# Minibinder design against a Roadblock/LAMTOR2 domain protein

The target is a Roadblock/LAMTOR2 domain-containing protein from unclassified candidate division NC10.

Target sequence: MTGDLSRTVADLVQRVGKARGALLMGLDGVPIEHAAPGAGADLESLAGEYAGPLRQAQTLAAELDLGAAKGFSVRAASHQVVFVFASGDLILGVDAGATGLCGQMRHALAQARGQLGEL

Starting binder: MEELPERVKEIFNKAPSNLGYIEFDGIVVAMNSKGEFVVSPVDTEEEAEEFLDWLDEEMEEEQ

Here is the predicted structure of the unmutated complex.
Amino acid sequence: MTGDLSRTVADLVQRVGKARGALLMGLDGVPIEHAAPGAGADLESLAGEYAGPLRQAQTLAAELDLGAAKGFSVRAASHQVVFVFASGDLILGVDAGATGLCGQMRHALAQARGQLGEL
Amino acid sequence: MEELPERVKEIFNKAPSNLGYIEFDGIVVAMNSKGEFVVSPVDTEEEAEEFLDWLDEEMEEEQ
Repeated sequence: MTGDLSRTVADLVQRVGKARGALLMGLDGVPIEHAAPGAGADLESLAGEYAGPLRQAQTLAAELDLGAAKGFSVRAASHQVVFVFASGDLILGVDAGATGLCGQMRHALAQARGQLGEL
Repeated sequence: MEELPERVKEIFNKAPSNLGYIEFDGIVVAMNSKGEFVVSPVDTEEEAEEFLDWLDEEMEEEQ
């Protein structure tokens, strides 16, 4: 079980060519699994930083009857992150730094989300 | 749905930047660095990806 989640996250990093790291997290801001090439991003800090905004997006979807929250992305000067919501209140995320390609990240995240659904 | 842009703004105020988007089932809400909102219905996954690709180009130009 945990080896399968770790492999899913590691595959996600590989699919995004310039990823600084990727993670699977819950809405409490705690990483369940994470991976980075070498000395990559601080994924525990990333999870903690975005847990609040991610919970609020999910709450907003429910409050305004907008269906499910599906994705969340932020682009800042020094980093770009893309998150997708998976089943069971799980969230997958990728940090691509300043140079990542959002389309590649969305494709890789969709594939990882599908892999999680098979487990 | 007049409160949707204001609620999305509140979410982005807690993030490191307000340049980005939130995708819901059937709708995407985006904010640019000028504080402007784009709210776009998206009926299919292909429409969603097409809109998000366009939005990525807009966000890169604001860098």

All structures and binding outcomes here come from computed models of the complex and their scores, not from measurement.

## The paired strand and its flanking loops

Step 1 is p.Glu3Met/p.Gly20Trp. Binder Glu3 rests on target Leu64, while Gly20, in the first strand, grazes target Ser73 and Val74. Predicted affinity falls. Met3 finds no steady partner, and Trp20 packs on target Phe72, Ser73 and Val74. Binder Ile11 loses Phe72, so the indole may be displacing existing packing.

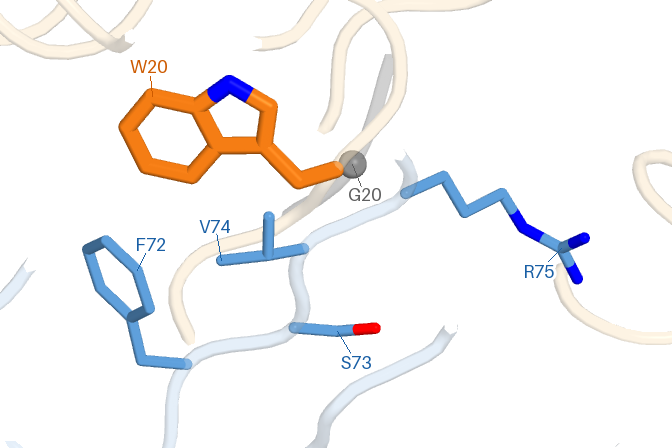
The p.Gly20Trp edit beside target Phe72, Ser73, Val74 and Arg75, with the old side chain gray, the new one orange and target residues blue. Dashes in these pictures mark polar contacts in a single prediction; the text counts only contacts that most of the models share.

In step 2, p.Phe12Val/p.Tyr21Ile/p.Phe24Trp, binder Phe12 starts against target Val74, Tyr21 pairs backbones with target Ser73, and Phe24 sits on target Ala61, Leu66 and Ala69. The variant is predicted to bind far worse. No reliable complex emerges, leaving the responsible edit unknown.

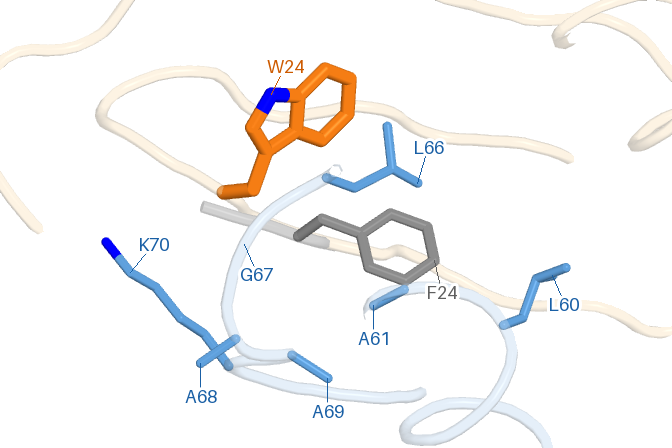
The p.Phe24Trp edit near target Leu60, Ala61, Leu66 and Ala69.

Step 3, p.Leu4Asp/p.Lys14Ile, replaces binder Leu4, which covers target Leu60, Leu64 and Leu66, and Lys14, which leans on target Gln56. The score is essentially unchanged. Asp4 disengages, Ile14 only brushes target Leu60, and the binder shifts. New backbone bonds to target Ser73 and Arg75 may offset the lost packing.

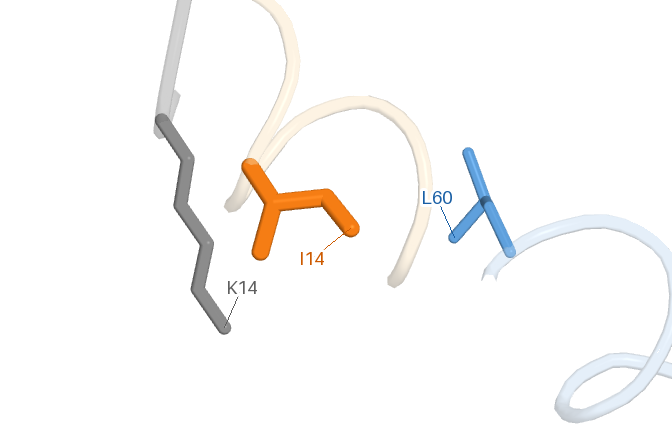
The p.Lys14Ile edit near target Leu60, with the old binder laid onto the new pose.

Step 4 combines p.Pro16Trp/p.Gly20Tyr/p.Tyr21Leu. Binder Pro16 lies on target Glu49 and Tyr50, with Gly20 and Tyr21 alongside target Ser73. Predicted affinity falls steeply. Trp16 holds no contact, Leu21 keeps only the backbone bond, and Tyr20 meets target Pro53, Phe72 and Val74 in a shifted pose. As in step 1, bulk at position 20 may crowd the interface.

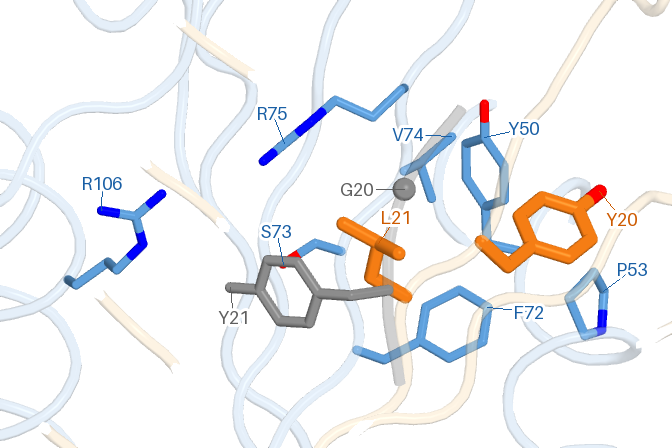
The p.Tyr21Leu and p.Gly20Tyr edits among target Pro53, Phe72, Ser73 and Val74.

For step 5, p.Asp25Val/p.Glu49Met, binder Asp25 touches target Gly67 and bonds to the Ala68 backbone, while binder Glu49 forms a salt bridge with target Arg106. The result is far inferior by the score. Its placement is too uncertain to interpret, though a branched residue could strain the loop and methionine cannot pair with a charge.

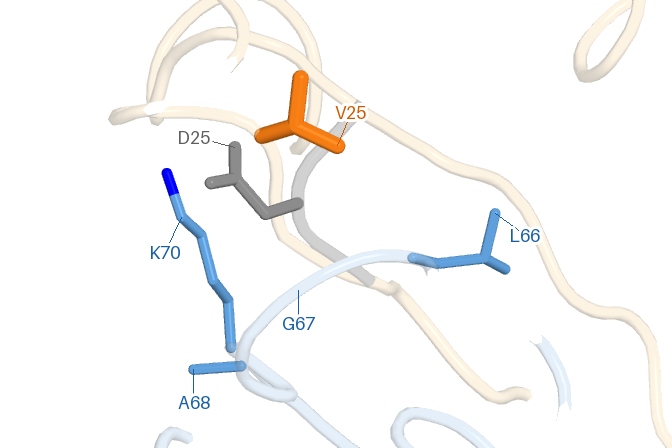
The p.Asp25Val edit beside target Leu66, Gly67, Ala68 and Lys70.

Step 6 is p.Leu19Thr/p.Phe24Trp/p.Glu60Gln. Binder Leu19 packs and pairs backbones with target Arg75, Glu60 salt-bridges that arginine, and Phe24 occupies the target's Ala61 and Leu66 patch. Predicted affinity holds level. Thr19 retains the backbone bond, Gln60 gives up the bridge, and Trp24 extends to target Leu60 and hydrogen-bonds to the Ala57 backbone. Tryptophan can thus fit here, and probably does not explain step 2 alone.

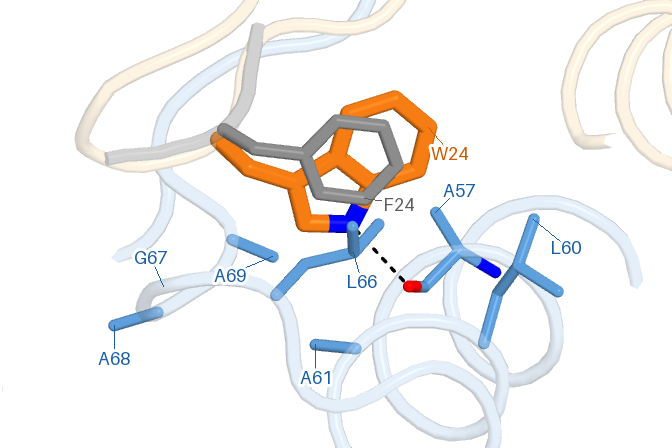
The p.Phe24Trp edit among target Ala57, Leu60, Ala61, Leu66 and Ala69.

Step 7 brings p.Asn18Ile/p.Leu19Ser/p.Tyr21Trp to the strand. Binder Asn18 has no stable contact, Leu19 lies against target Arg75, and Tyr21 against target Ser73. This variant is predicted to bind better and becomes the parent sequence. Ile18 packs on target Ala76 and Ala77 and joins Ser19 in backbone bonding to Arg75. Trp21 keeps the pairing with target Ser73 and spreads over Gly71, Phe72, Val82 and Arg106. Longer strand pairing and broader aromatic cover are both plausible contributors.

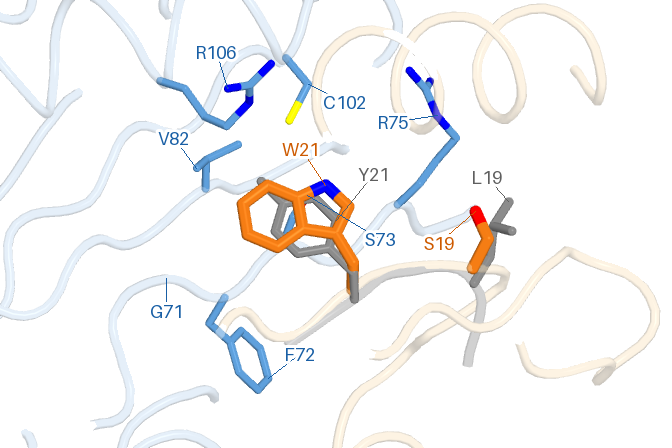
The p.Tyr21Trp and p.Leu19Ser edits facing target Gly71, Phe72, Ser73, Arg75, Val82 and Arg106.

## The helices and neighboring loops

Step 8, p.Leu4Pro/p.Glu60Asp, changes binder Leu4, on the target's leucine cluster, and second-helix Glu60, now only skimming target Arg75, Gly100 and Leu101. Predicted affinity rises, and both edits carry forward. Pro4 makes no lasting contact, but neighboring Pro5 settles on target Leu64. Asp60 packs on target Leu101 and hydrogen-bonds to the Cys102 backbone. The shorter acid may suit the start of that target helix, where backbone amides need partners.

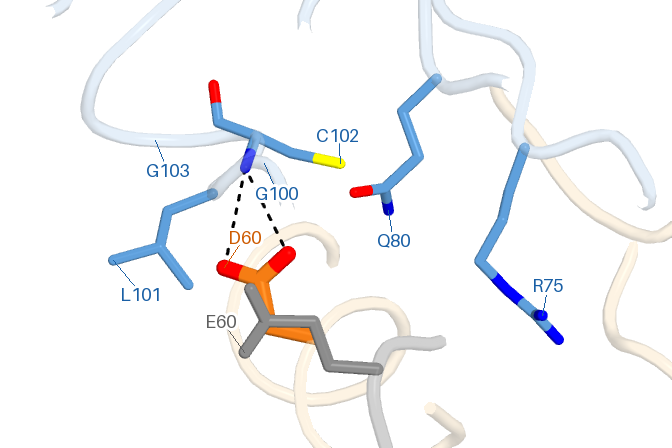
The p.Glu60Asp edit near target Arg75, Gly100, Leu101 and Cys102.

In step 9, p.Ile11Asn/p.Asp56Glu, binder Ile11 initially nestles among target Pro53, Gln56, Ala57, Leu60 and Phe72. Asp56 lies on target Cys102 and Gly103 and salt-bridges Arg106. The pair is predicted to bind much worse, with no trustworthy docking. A polar amide in a largely nonpolar patch is a likely cost, although the longer acid could also fit poorly.

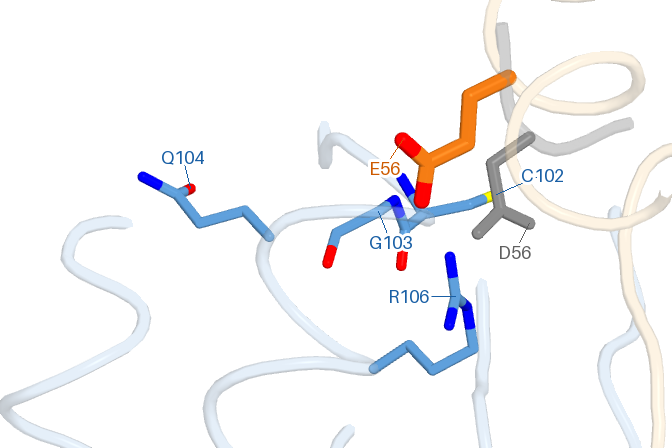
The p.Asp56Glu edit near target Cys102, Gly103 and Arg106, with the variant laid onto the earlier design's pose.

Step 10 is p.Pro16Gly/p.Ile27Val/p.Thr44Ser. Binder Pro16 contacts target Glu49, Tyr50 and Ala76, Ile27 just reaches target Leu66, and Thr44 has no regular partner. The score hardly moves. Gly16 sheds the proline's packing and Ser44 stays unengaged, but Val27 packs on target Leu66 and binder Ala15 gains a hydrogen bond to target Tyr50, perhaps compensating.

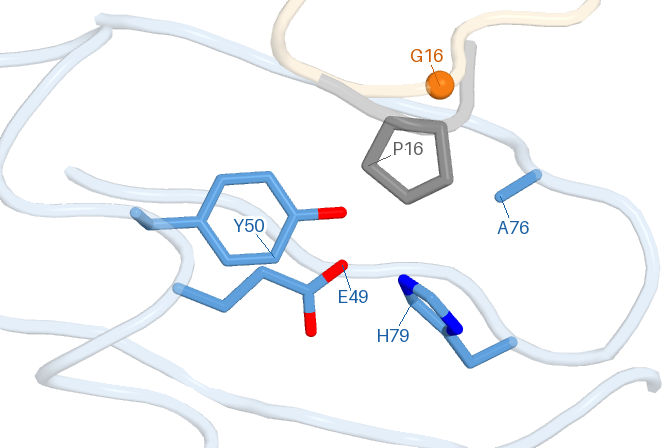
The p.Pro16Gly edit near target Glu49, Tyr50, Ala76 and His79.

Step 11, p.Gly26Ser/p.Asp56Tyr, alters binder Gly26, at the fringe of target Leu66, and Asp56, partner of target Arg106. Predicted affinity drops sharply. Ser26 hydrogen-bonds to the target's Leu66 backbone, while Tyr56 touches target Cys102 but cannot bridge to Arg106. Binder Glu23 also loses its salt bridge with target Lys70. The lost charge pairs may outweigh the added bonds.

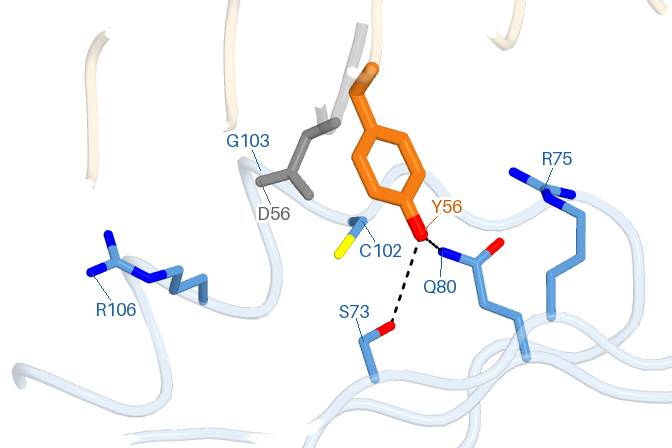
The p.Asp56Tyr edit near target Arg75, Cys102, Gly103 and Arg106.

## The target's Pro53 to Ala69 surface

Step 12 applies p.Arg7Glu/p.Phe24Val. Binder Arg7 lies along target Leu60 and salt-bridges Glu63, and Phe24 covers target Ala61, Leu66 and Ala69. By the score, the variant is greatly inferior. The models settle on no dependable arrangement. Repulsion from target Glu63 and an underfilled hydrophobic patch are both possible causes.

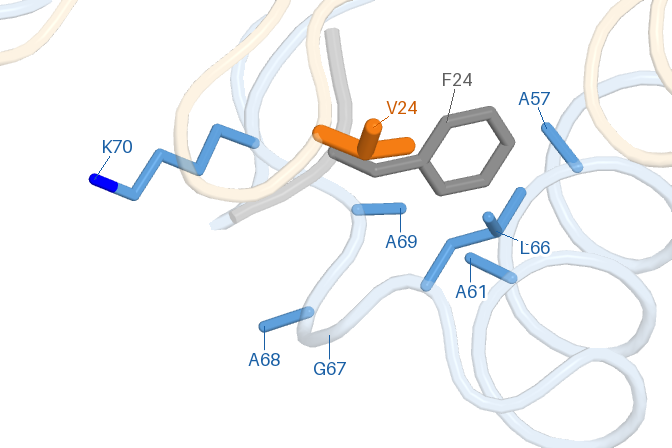
The p.Phe24Val edit near target Ala57, Ala61, Leu66 and Ala69.

Step 13, p.Arg7Ala/p.Ala15Ile, again edits the binder's partner for target Glu63, along with Ala15, which touches target Tyr50 and Phe72. It is predicted to bind worse. Ala7 keeps target Leu60 without the salt bridge. Ile15 adds target Pro53 and Val74, yet binder Lys14 and Pro16 each lose packing. Either the missing charge or local crowding could be responsible.

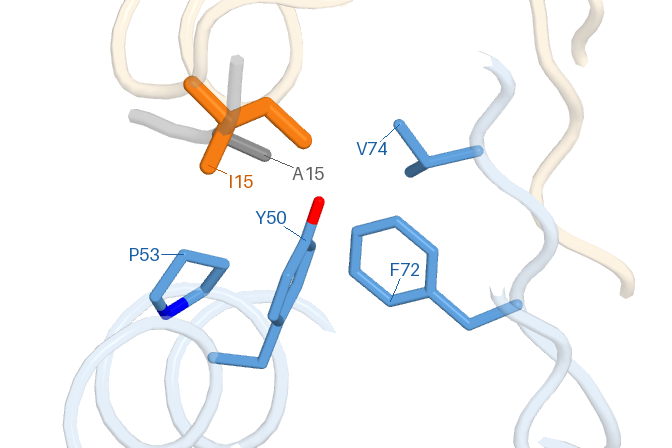
The p.Ala15Ile edit among target Tyr50, Pro53, Phe72 and Val74.

In step 14, p.Phe24Leu/p.Glu49Leu, binder Phe24 begins on the target's Leu66 patch and Glu49 is paired with target Arg106. Predicted affinity falls a long way. Leu24 touches the same residues as phenylalanine, while Leu49 packs on target Arg106 and His107 with no salt bridge. Together with step 5, this suggests that position 49 needs its charge, though the smaller Leu24 may contribute.

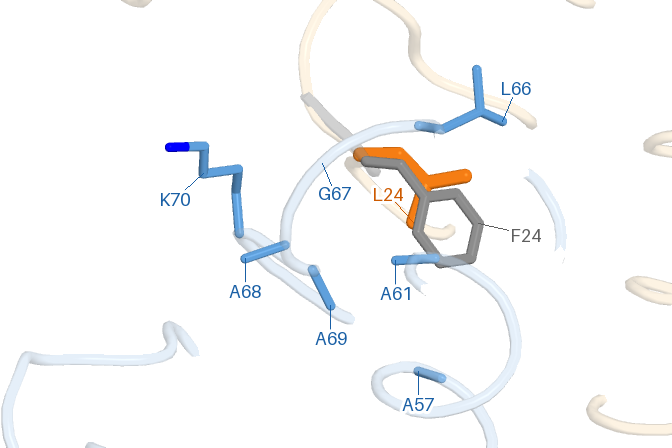
The p.Phe24Leu edit near target Ala57, Ala61, Leu66 and Ala69.

Step 15 is p.Lys14Ser/p.Ser33Ala. Binder Lys14 rests on target Pro53 and Gln56, and Ser33 is marginally in reach of target Arg75. The variant is superior by the score and becomes the parent sequence. Ser14 and Ala33 make only glancing contact, so local packing does not explain the gain. Farther away, binder Asp53 hydrogen-bonds to target His107, and Asp60 to the target's Leu101 backbone.

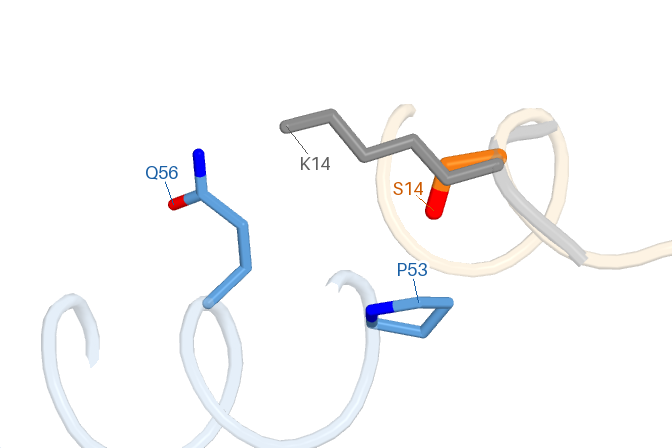
The p.Lys14Ser edit beside target Pro53 and Gln56.

Step 16, p.Ile11Leu/p.Asp25Ile, replaces binder Ile11, between target Pro53, Leu60 and Phe72, and Asp25, against target Gly67 and Ala68. Predicted affinity declines. Leu11 keeps most of its contacts but misses target Leu60. Ile25 preserves the backbone bond and adds packing on target Ala68 and Lys70. Isoleucine's shape may suit position 11 better, or, as in step 5, the loop may disfavor a branched hydrophobe.

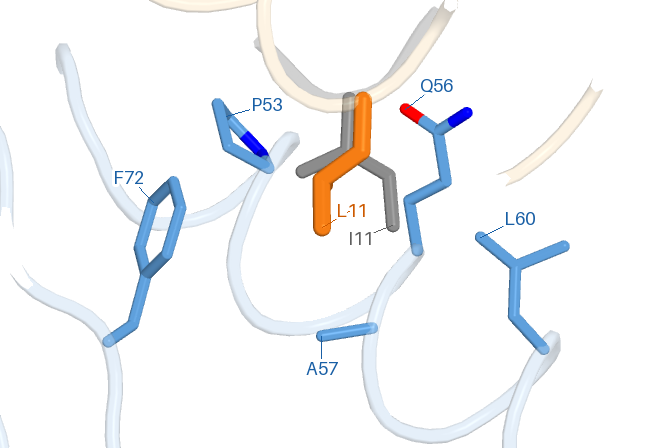
The p.Ile11Leu edit among target Pro53, Gln56, Ala57, Leu60 and Phe72.

## The whole interface

The best design comes from step 15 and carries p.Leu4Pro/p.Lys14Ser/p.Asn18Ile/p.Leu19Ser/p.Tyr21Trp/p.Ser33Ala/p.Glu60Asp. Its interface is confidently modelled, and it is predicted to bind far better than the starting binder.

Final binder: MEEPPERVKEIFNSAPSISGWIEFDGIVVAMNAKGEFVVSPVDTEEEAEEFLDWLDEEMDEEQ

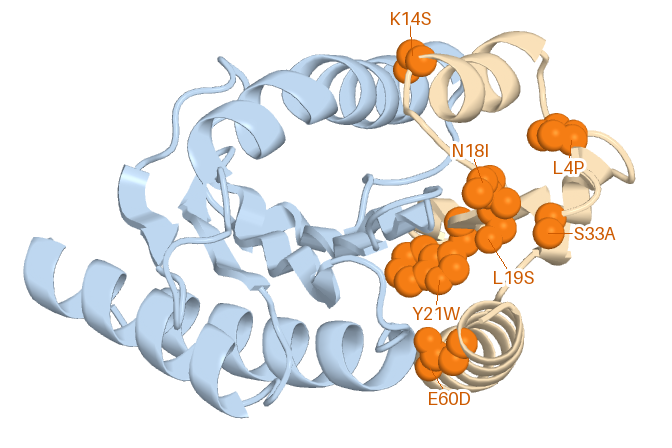
The final complex, with the target pale blue, the binder pale orange and side chains that differ from the start as orange spheres.

The predictions favor a binder strand paired along target Lys70 to Arg75, with isoleucine at binder position 18, a small residue at 19, glycine at 20 and tryptophan at 21. Beside it, they favor Ile11 against target Ala57, Leu60 and Phe72, and an aromatic residue at 24 over target Ala61, Leu66 and Ala69. The preferred charge pattern sets binder Arg7 against target Glu63, binder Glu49, Asp53 and Asp56 around target Arg106, and binder Asp60 at the backbone of target Leu101 and Cys102.

They disfavor aromatics at binder position 20, a polar residue at 11, smaller side chains at 24, branched hydrophobes at 25, and removal of the charges at 7, 49 or 56, even when new packing appears. Because every step combines edits, each single-position preference remains an inference.